# Substitutions in a minibinder against a SnoaL-like protein

The target was a SnoaL-like domain-containing protein from leotiomyceta.

Target sequence: MATAETAQLGDAHAPKEASLQLYDELEHELKRVLIHERHDKAKHDLPYFAAAAHLSDADFVSFQKSDFELVRHAQVAYGHILFGKLKIPALAADSQNCYIHFRAYEPEPGTEAKAEVHSIHTERIEEPDGGFRYRALFTKEDPLEWFDT

Starting binder sequence: SLAQAQALLPRARAFIAANNANARELRKMLQRVKAYKRYVMIALEALSGQSEAAQRYRRELEETISTLARYQVELERRYREQLAREGLTDPDDQ

Folding the sequences together gives this model.
């Protein structure tokens, strides 16, 4: 698995035909992983998704290809790493923090490996008072940056 | 890589020219052409910069994509025809 030190992360841009095709392959897994992540974090009292806790699973993963708004790519030894910014429409009406960031992998052709979702970005941020803020819901303006699995 | 995609070009051309593949062989080559086309398109999508070197690389990517796209169209046509001849359905259809 490449790290930020070994990979050259490209500039952010709107997804074009190839990234949209990859999204189509990943969409089912993205929805499944996101549902699992919300459940897992809540089970462990980690409020990364607290602002979305009121949504049904269906509403939480109601996004479509058109909600995939921004992408960055990094070429690695055996494929591409893709970082994506994805809007959750059910949150967008009432909150600016309505985006998730995901990491995925496109293997180089000629292998039997398939494209796969690696992870959903979660951040734990230390506050000045010594407490923590847990973030997995981002704004449109929050930069799409490298994160590890 | 671009080099691997470019290495595929003469092999795909010869495959098309021979015009003697069964449906399974056509599907396999078609899938390979499509996968390399997408792979190179993602490299093009990520490319930035206005230097002479970057513009030459962009042109090289575009030319490779264009050739793979032509081969894809021909392979798709032949694959559909060959499926019909063999009395088969496309395993990738839903």
């Amino acid at each position: 698995m490449a790290t930020a030190e070994t990979a050259q992360l490209g500039d952010a841009h709107a997804p074009k035909e190839a990234s949209l095709q990859l999204y189509d392959e990943l969409e089912h897994e993205l929805k499944r992983v996101l549902i699992h992540e919300r459940h897992d974090k809540a089970k462990h009292d980690l409020p990364y998704f607290a602002a979305a806790a009121h949504l049904s699973d269906a509403d939480f993963v109601s996004f479509q290809k058109s909600d995939f708004e921004l992408v960055r790519h990094a070429q690695v030894a055996y494929g591409h790493i893709l970082f994506g910014k994805l809007k959750i429409p059910a949150l967008a009406a009432d909150s600016q923090n309505c985006y998730i960031h995901f990491r995925a992998y496109e293997p180089e052709p000629g292998t039997e490996a398939k494209a796969e979702v690696h992870s959903i970005h979660t951040e734990r941020i230390e506050e000045p008072d010594g407490g923590f803020r847990y973030r997995a819901l981002f704004t449109k303006e929050d930069p799409l940056e490298w994160f590890d699995t | 890589s671009l080099a691997q995609a470019q290495a595929l070009l003469p092999r795909a051309r010869a495959f098309i020219a021979a015009n003697n593949a069964n449906a399974r062989e056509l599907r396999k080559m078609l899938q390979r052409v499509k996968a390399y086309k997408r792979y190179v398109m993602i490299a093009l999508e990520a490319l930035s910069g206005q230097s002479e070197a970057a513009q030459r690389y962009r042109r090289e990517l575009e030319e490779t994509i264009s050739t793979l796209a032509r081969y894809q169209v021909e392979l798709e046509r032949r694959y559909r025809e060959q499926l019909a001849r063999e009395g088969l359905t496309d395993p990738d259809d839903q």

All structures and effects on binding were computed rather than measured.

## 1. Positions 41 and 42

M to V at position 41 and I to L at position 42 were flagged for a possible large affinity loss against the starting design, the first reference. In binder helix 2, M41 had rested on target E17 and A18, and I42 on target A18, H73 and H80. The mutant could not be placed reliably, and neither substitution could be blamed alone.

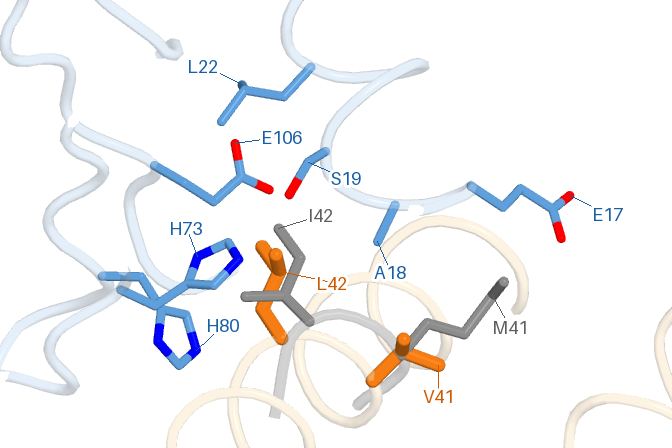
Substitutions M41V and I42L near target E17, A18, H73 and H80, with old side chains gray, new ones orange and target residues blue. Each close-up shows one of several predicted models, with close polar atoms joined by dashes; the text goes by what most predictions agree on, which may be fewer bonds.

## 2. Positions 4 and 45

The binder bearing Q to F at position 4 and E to R at position 45 was predicted to fall far below the reference. Binder Q4, in helix 1, had only grazed target E108, whereas E45, in helix 2, had hydrogen-bonded to target H13, S19 and H73. No dependable complex emerged, perhaps because arginine cannot accept hydrogen bonds as a carboxylate does.

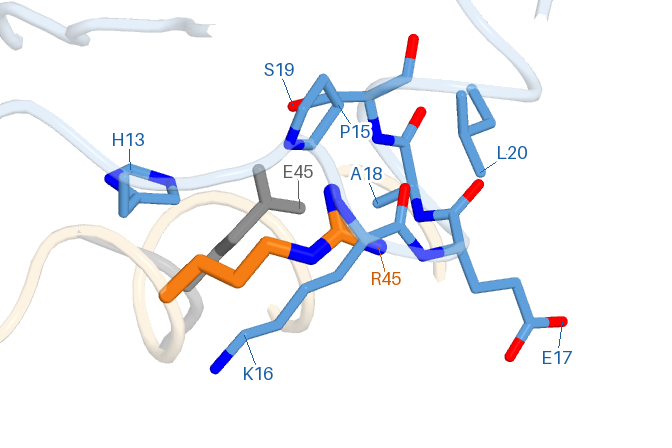
Substitution E45R, overlaid on the reference pose, near target H13, K16 and S19.

## 3. Positions 1 and 42

After S to Q at position 1 and I to T at position 42, predicted binding stayed about the same, and the reference was kept. The binder's first residue lost its backbone hydrogen bond to target E108. Binder T42 still met target H73 and H80, but traded contact with A18 for a hydrogen bond to E106, so gains and losses may have balanced.

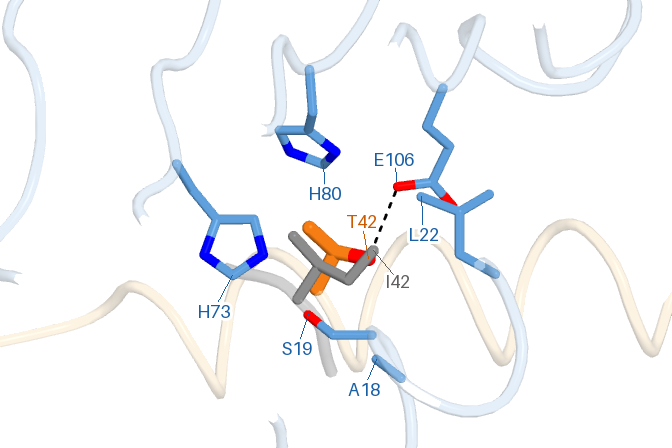
Substitution I42T near target A18, H73, H80 and E106.

## 4. Positions 39 and 42

Y to R at position 39 and I to Y at position 42 brought a large predicted affinity gain, and this mutant became the reference. In helix 2, binder Y39 had lain against target G79, H80, E108 and P109. Arginine stayed against H80 and P109, formed a salt bridge with E108, and hydrogen-bonded to target Q75 and the backbone of E106 and P107.

Binder Y42 kept the isoleucine's partners and also reached target E106 with a hydrogen bond. These additions apparently outweighed the loss of hydrogen bonds from binder S1 and Y36 and of packing by A46, although the credit could not be divided between the substitutions.

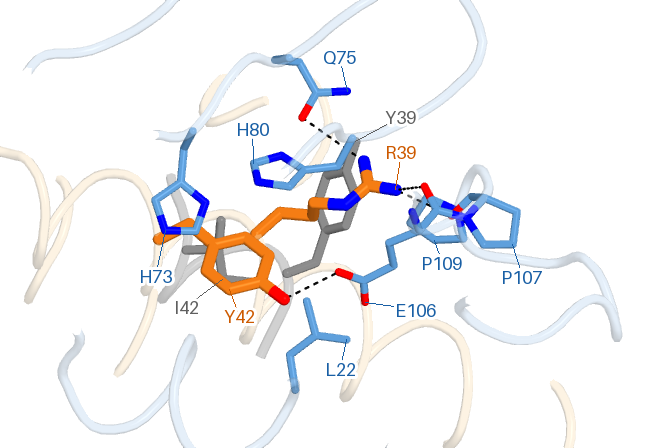
Substitutions Y39R and I42Y near target H73, Q75, H80, E106 and P109.

## 5. Position 42

The binder bearing Y to S at position 42 greatly underperformed the reference in the predictions. The tyrosine had spanned target A18, in a helix, and H73, H80 and E106, in strands. Serine gave no reliable binding geometry, which suggested that a hydroxyl was of little use without the ring's bulk and reach.

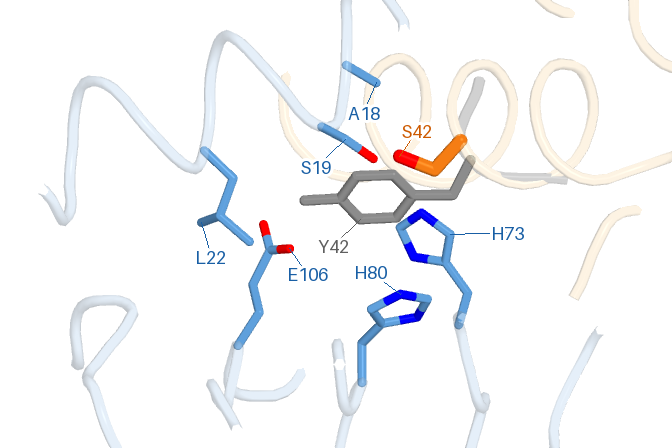
Substitution Y42S, overlaid on the reference pose, near target A18, H73, H80 and E106.

## 6. Positions 4 and 42

After Q to K at position 4 and Y to L at position 42, the binder was expected to bind more loosely. Leucine fitted against target A18, S19, L22 and H73 but gave up H80 and E106. New salt bridges, from binder K4 to target E108 and binder R39 to target E106, apparently did not compensate.

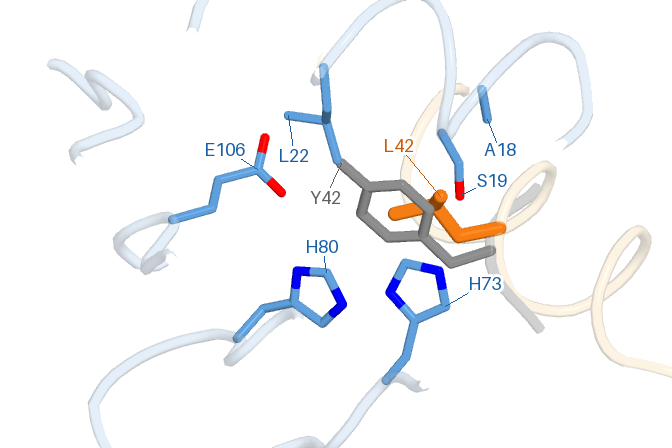
Substitution Y42L near target A18, L22, H73 and E106.

## 7. Position 35

A to R at position 35 was predicted to leave affinity about unchanged and was not carried forward. Like alanine, arginine at this helix 2 site lay against target P109, and it added hydrogen bonds to the backbone of target T111 and A113. The cost of ordering a long, flexible side chain may have offset them.

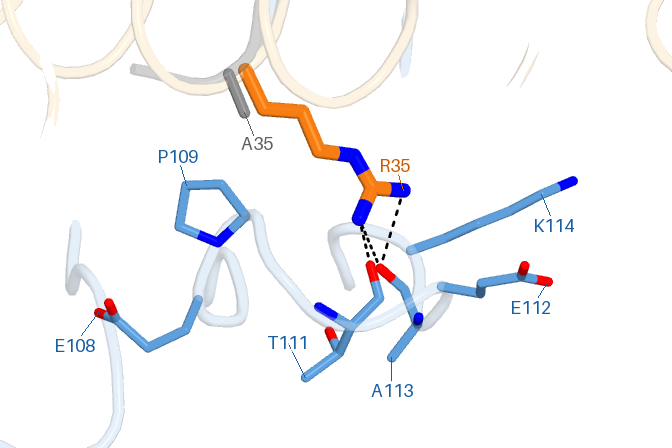
Substitution A35R near target P109, T111 and A113.

## 8. Positions 32 and 42

The binder bearing R to S at position 32 and Y to E at position 42 was predicted to do far worse than the reference. Binder R32, in helix 2, had merely brushed target G110. The mutant had no trustworthy placement, plausibly because glutamate removed the ring and brought a negative charge near target E106, though that substitution was not tested alone.

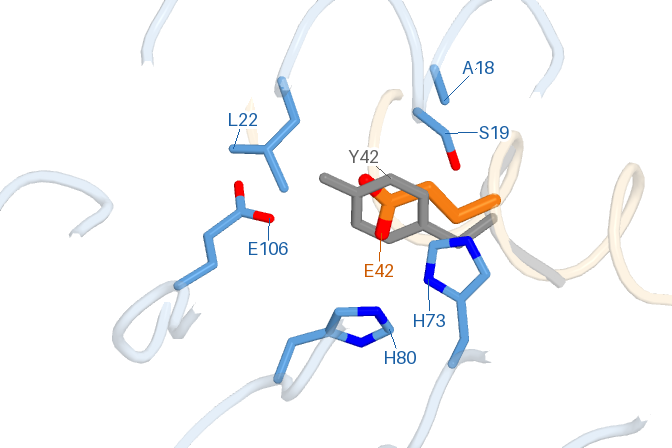
Substitution Y42E, overlaid on the reference pose, near target H73, H80 and E106.

## 9. Position 38

After R to D at position 38, the binder was expected to bind far more loosely. From helix 2, the arginine had leaned on target A18 and L22 and formed salt bridges with E25 and E106. No convincing complex was obtained, consistent with repulsion between aspartate and those glutamates.

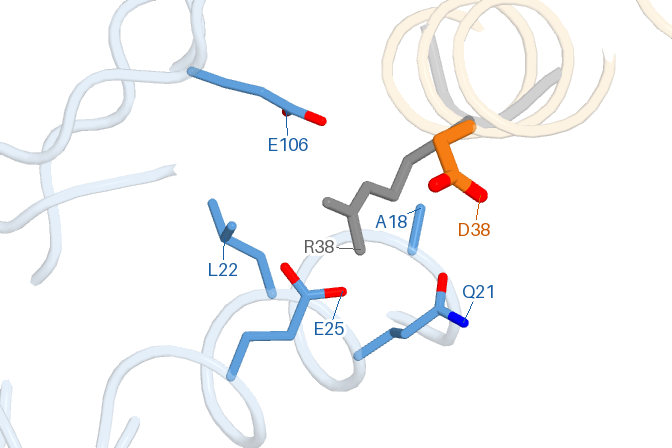
Substitution R38D, overlaid on the reference pose, near target L22, E25 and E106.

## 10. Positions 38 and 41

R to N at position 38 and M to K at position 41 were flagged for a large predicted affinity loss. Binder N38 offered a hydrogen bond to target E106 in place of the arginine's salt bridges. Binder K41 paired with target E17 but lost the methionine's packing. The binder also shifted, taking its A35 and Y36 off target P109, so the new charge pair seemed a poor replacement for the original fit.

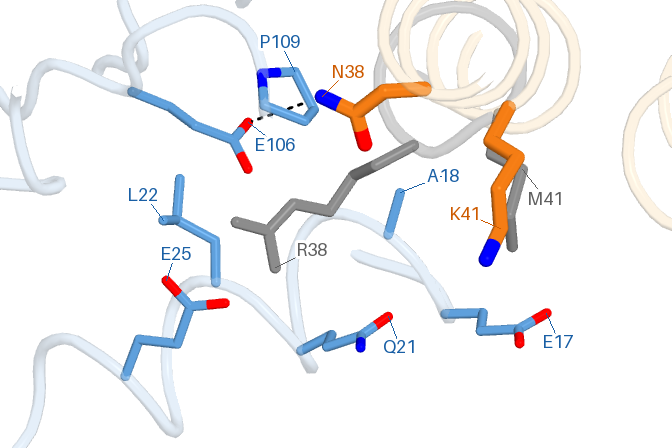
Substitutions R38N and M41K near target E17, A18, E25 and E106.

## 11. Positions 42 and 45

The binder bearing Y to F at position 42 and E to D at position 45 fell far short of the reference in predicted binding. Phenylalanine remained well packed but lacked the hydroxyl that had bonded to target E106. Aspartate, a methylene shorter than glutamate, still touched target K16 but lost the hydrogen bonds to H13, S19 and H73. Both substitutions looked conservative, yet each removed polar contacts.

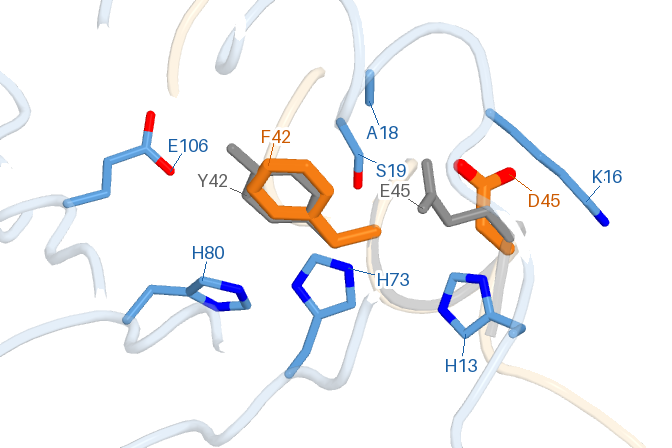
Substitutions Y42F and E45D near target H13, S19, H73 and E106.

## 12. Position 41

After M to V at position 41 alone, predicted binding was far weaker. Valine reached target A18 but not E17. Nearby, binder E45 lost its hold on target H13 and the S19 backbone, bonding instead to the backbone of E17 and A18. The long methionine may therefore have both covered the start of the target helix and helped position E45.

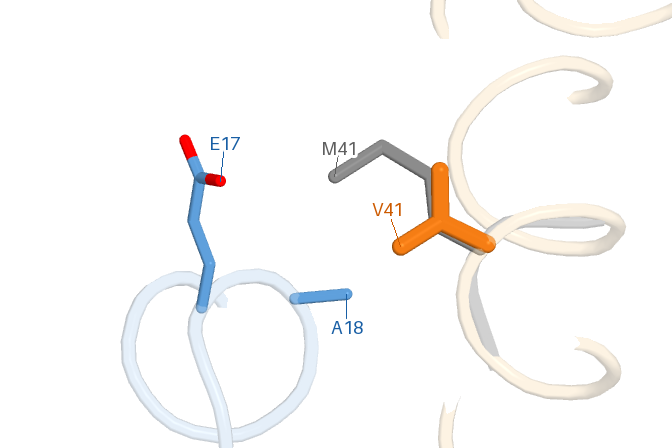
Substitution M41V near target E17 and A18.

## 13. Position 32

R to L at position 32 was flagged for a predicted affinity gain, and this mutant became the reference. Where arginine had scarcely met target G110, leucine settled against both P109 and G110. This stretch of target loop has no charged side chain, and it probably suited a compact nonpolar partner better.

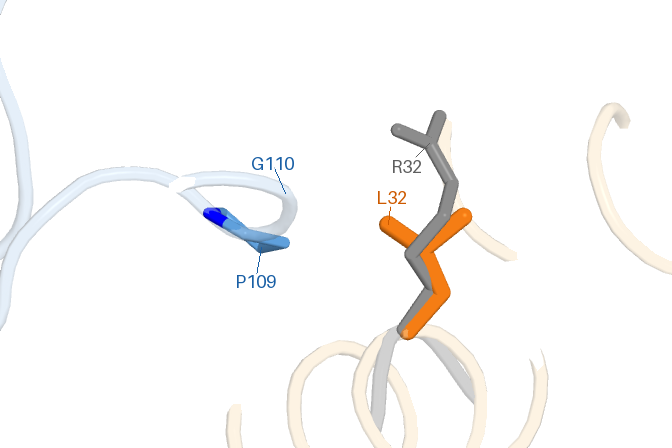
Substitution R32L near target P109 and G110.

## 14. Positions 39 and 45

The binder bearing R to K at position 39 and E to L at position 45 was computed to be far poorer than the reference. It sat differently on the target, with binder K39 bonding to the backbone of target G110 and binder L45 finding no lasting partner. Losing the glutamate's hydrogen bonds may have released the helix, but the two effects were not separated.

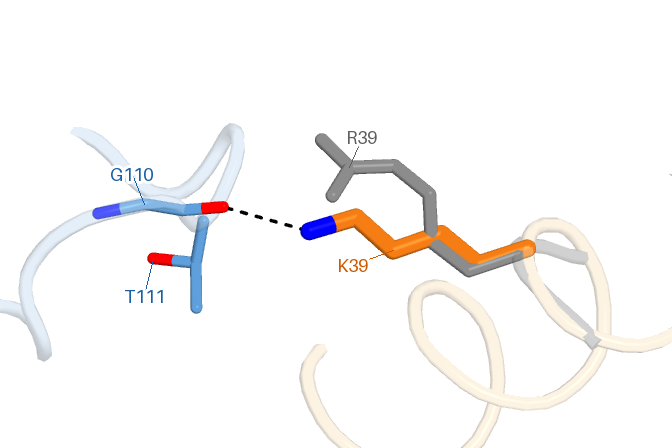
Substitution R39K near target G110 and T111, with the reference binder overlaid on the new pose.

## 15. Positions 32 and 45

After L to I at position 32 and E to D at position 45, the binder was expected to bind less tightly. Isoleucine kept target G110 but lost P109. Aspartate again touched only target K16, suggesting that a negative charge at binder position 45 was insufficient without the reach of glutamate.

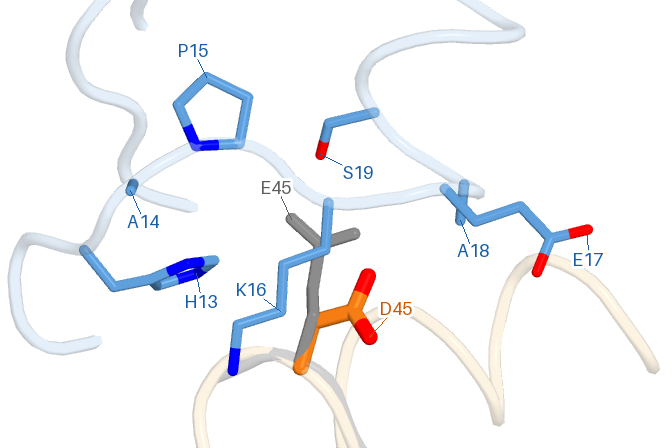
Substitution E45D near target H13, K16 and S19.

## 16. Positions 36 and 39

Y to M at position 36 and R to H at position 39 gave a predicted affinity loss. In helix 2, methionine rested on target P109 as tyrosine had. Histidine kept the hydrogen bond to the target P107 backbone but lost those to Q75 and E106, along with the E108 salt bridge. The loss may also have arisen farther away, since binder R27 lost its salt bridge to target E112, binder L32 left target G110, and binder E45 no longer bonded to target H13.

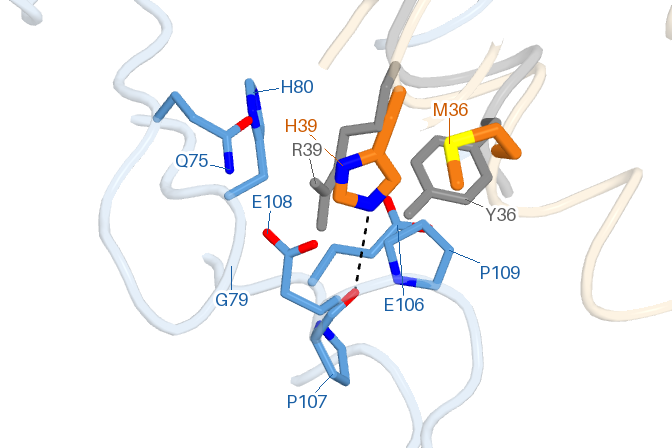
Substitutions Y36M and R39H near target Q75, E106, P107, E108 and P109.

## 17. Positions 35 and 78

The binder bearing A to G at position 35 and R to Q at position 78 was predicted to perform like the reference, which was retained. Glycine only skimmed target P109, suggesting that the alanine's contact there had contributed little. Binder position 78, in helix 3, had no persistent target partner with either side chain.

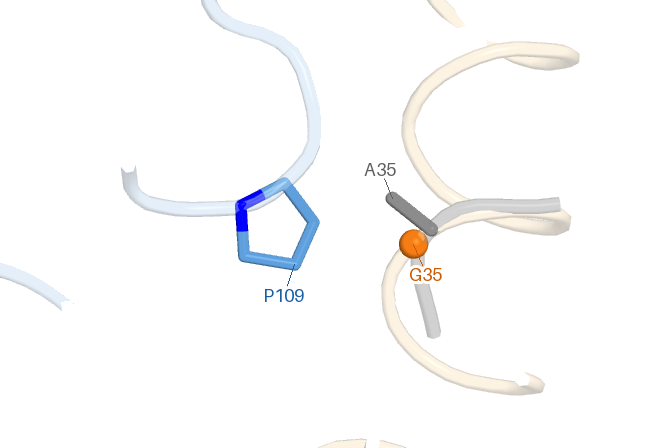
Substitution A35G near target P109.

## 18. Positions 31 and 39

After Q to H at position 31 and R to L at position 39, the binder was expected to bind much as before, and neither substitution was kept. Binder position 31, in helix 2, lost only a glancing contact with target E112. Leucine preserved the packing against target H80 and P109 but none of the arginine's polar bonds. The contacts did not explain why this cost so little, though packing may have mattered more than charge here.

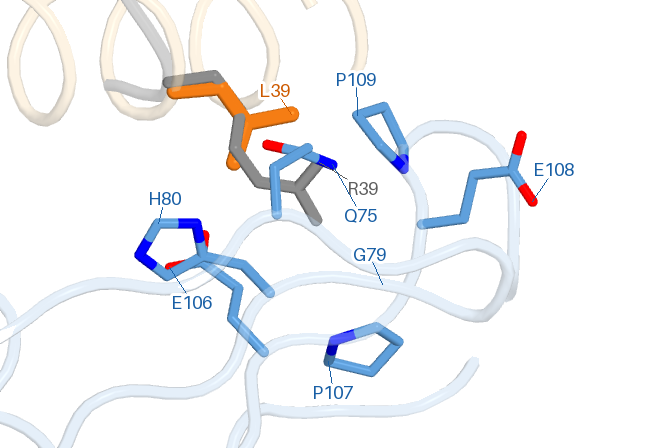
Substitution R39L near target Q75, H80, E108 and P109.

## What the predictions favored

The best design was mutant 13, with far better predicted binding than the start. It carried R to L at position 32, Y to R at position 39 and I to Y at position 42.

Final binder sequence: SLAQAQALLPRARAFIAANNANARELRKMLQLVKAYKRRVMYALEALSGQSEAAQRYRRELEETISTLARYQVELERRYREQLAREGLTDPDDQ

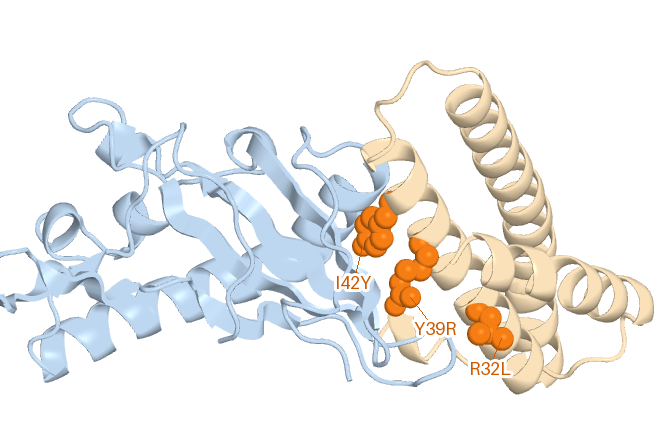
The final complex, with the target pale blue, the binder pale orange and side chains that differ from the start as orange spheres.

Binder helix 2 carried the modelled interface, notably through positions 38, 41, 42 and 45. The predictions favored arginine at 38, facing target E25 and E106, and a long nonpolar methionine at 41, over target E17 and A18. They favored tyrosine at 42, with its ring against target A18, H73 and H80 and a hydrogen bond to E106. At 45 they favored glutamate, long enough to reach target H13, S19 and H73, although this position was only changed alongside others.

Around the target's P109 loop, leucine was preferred to arginine at binder position 32. Position 39 accommodated arginine or leucine, both of which lay against target H80 and P109, while position 35 tolerated very different sizes. The predictions argued against acidic residues at 38 or 42, valine at 41, serine at 42, and shortening or removing the acidic side chain at 45.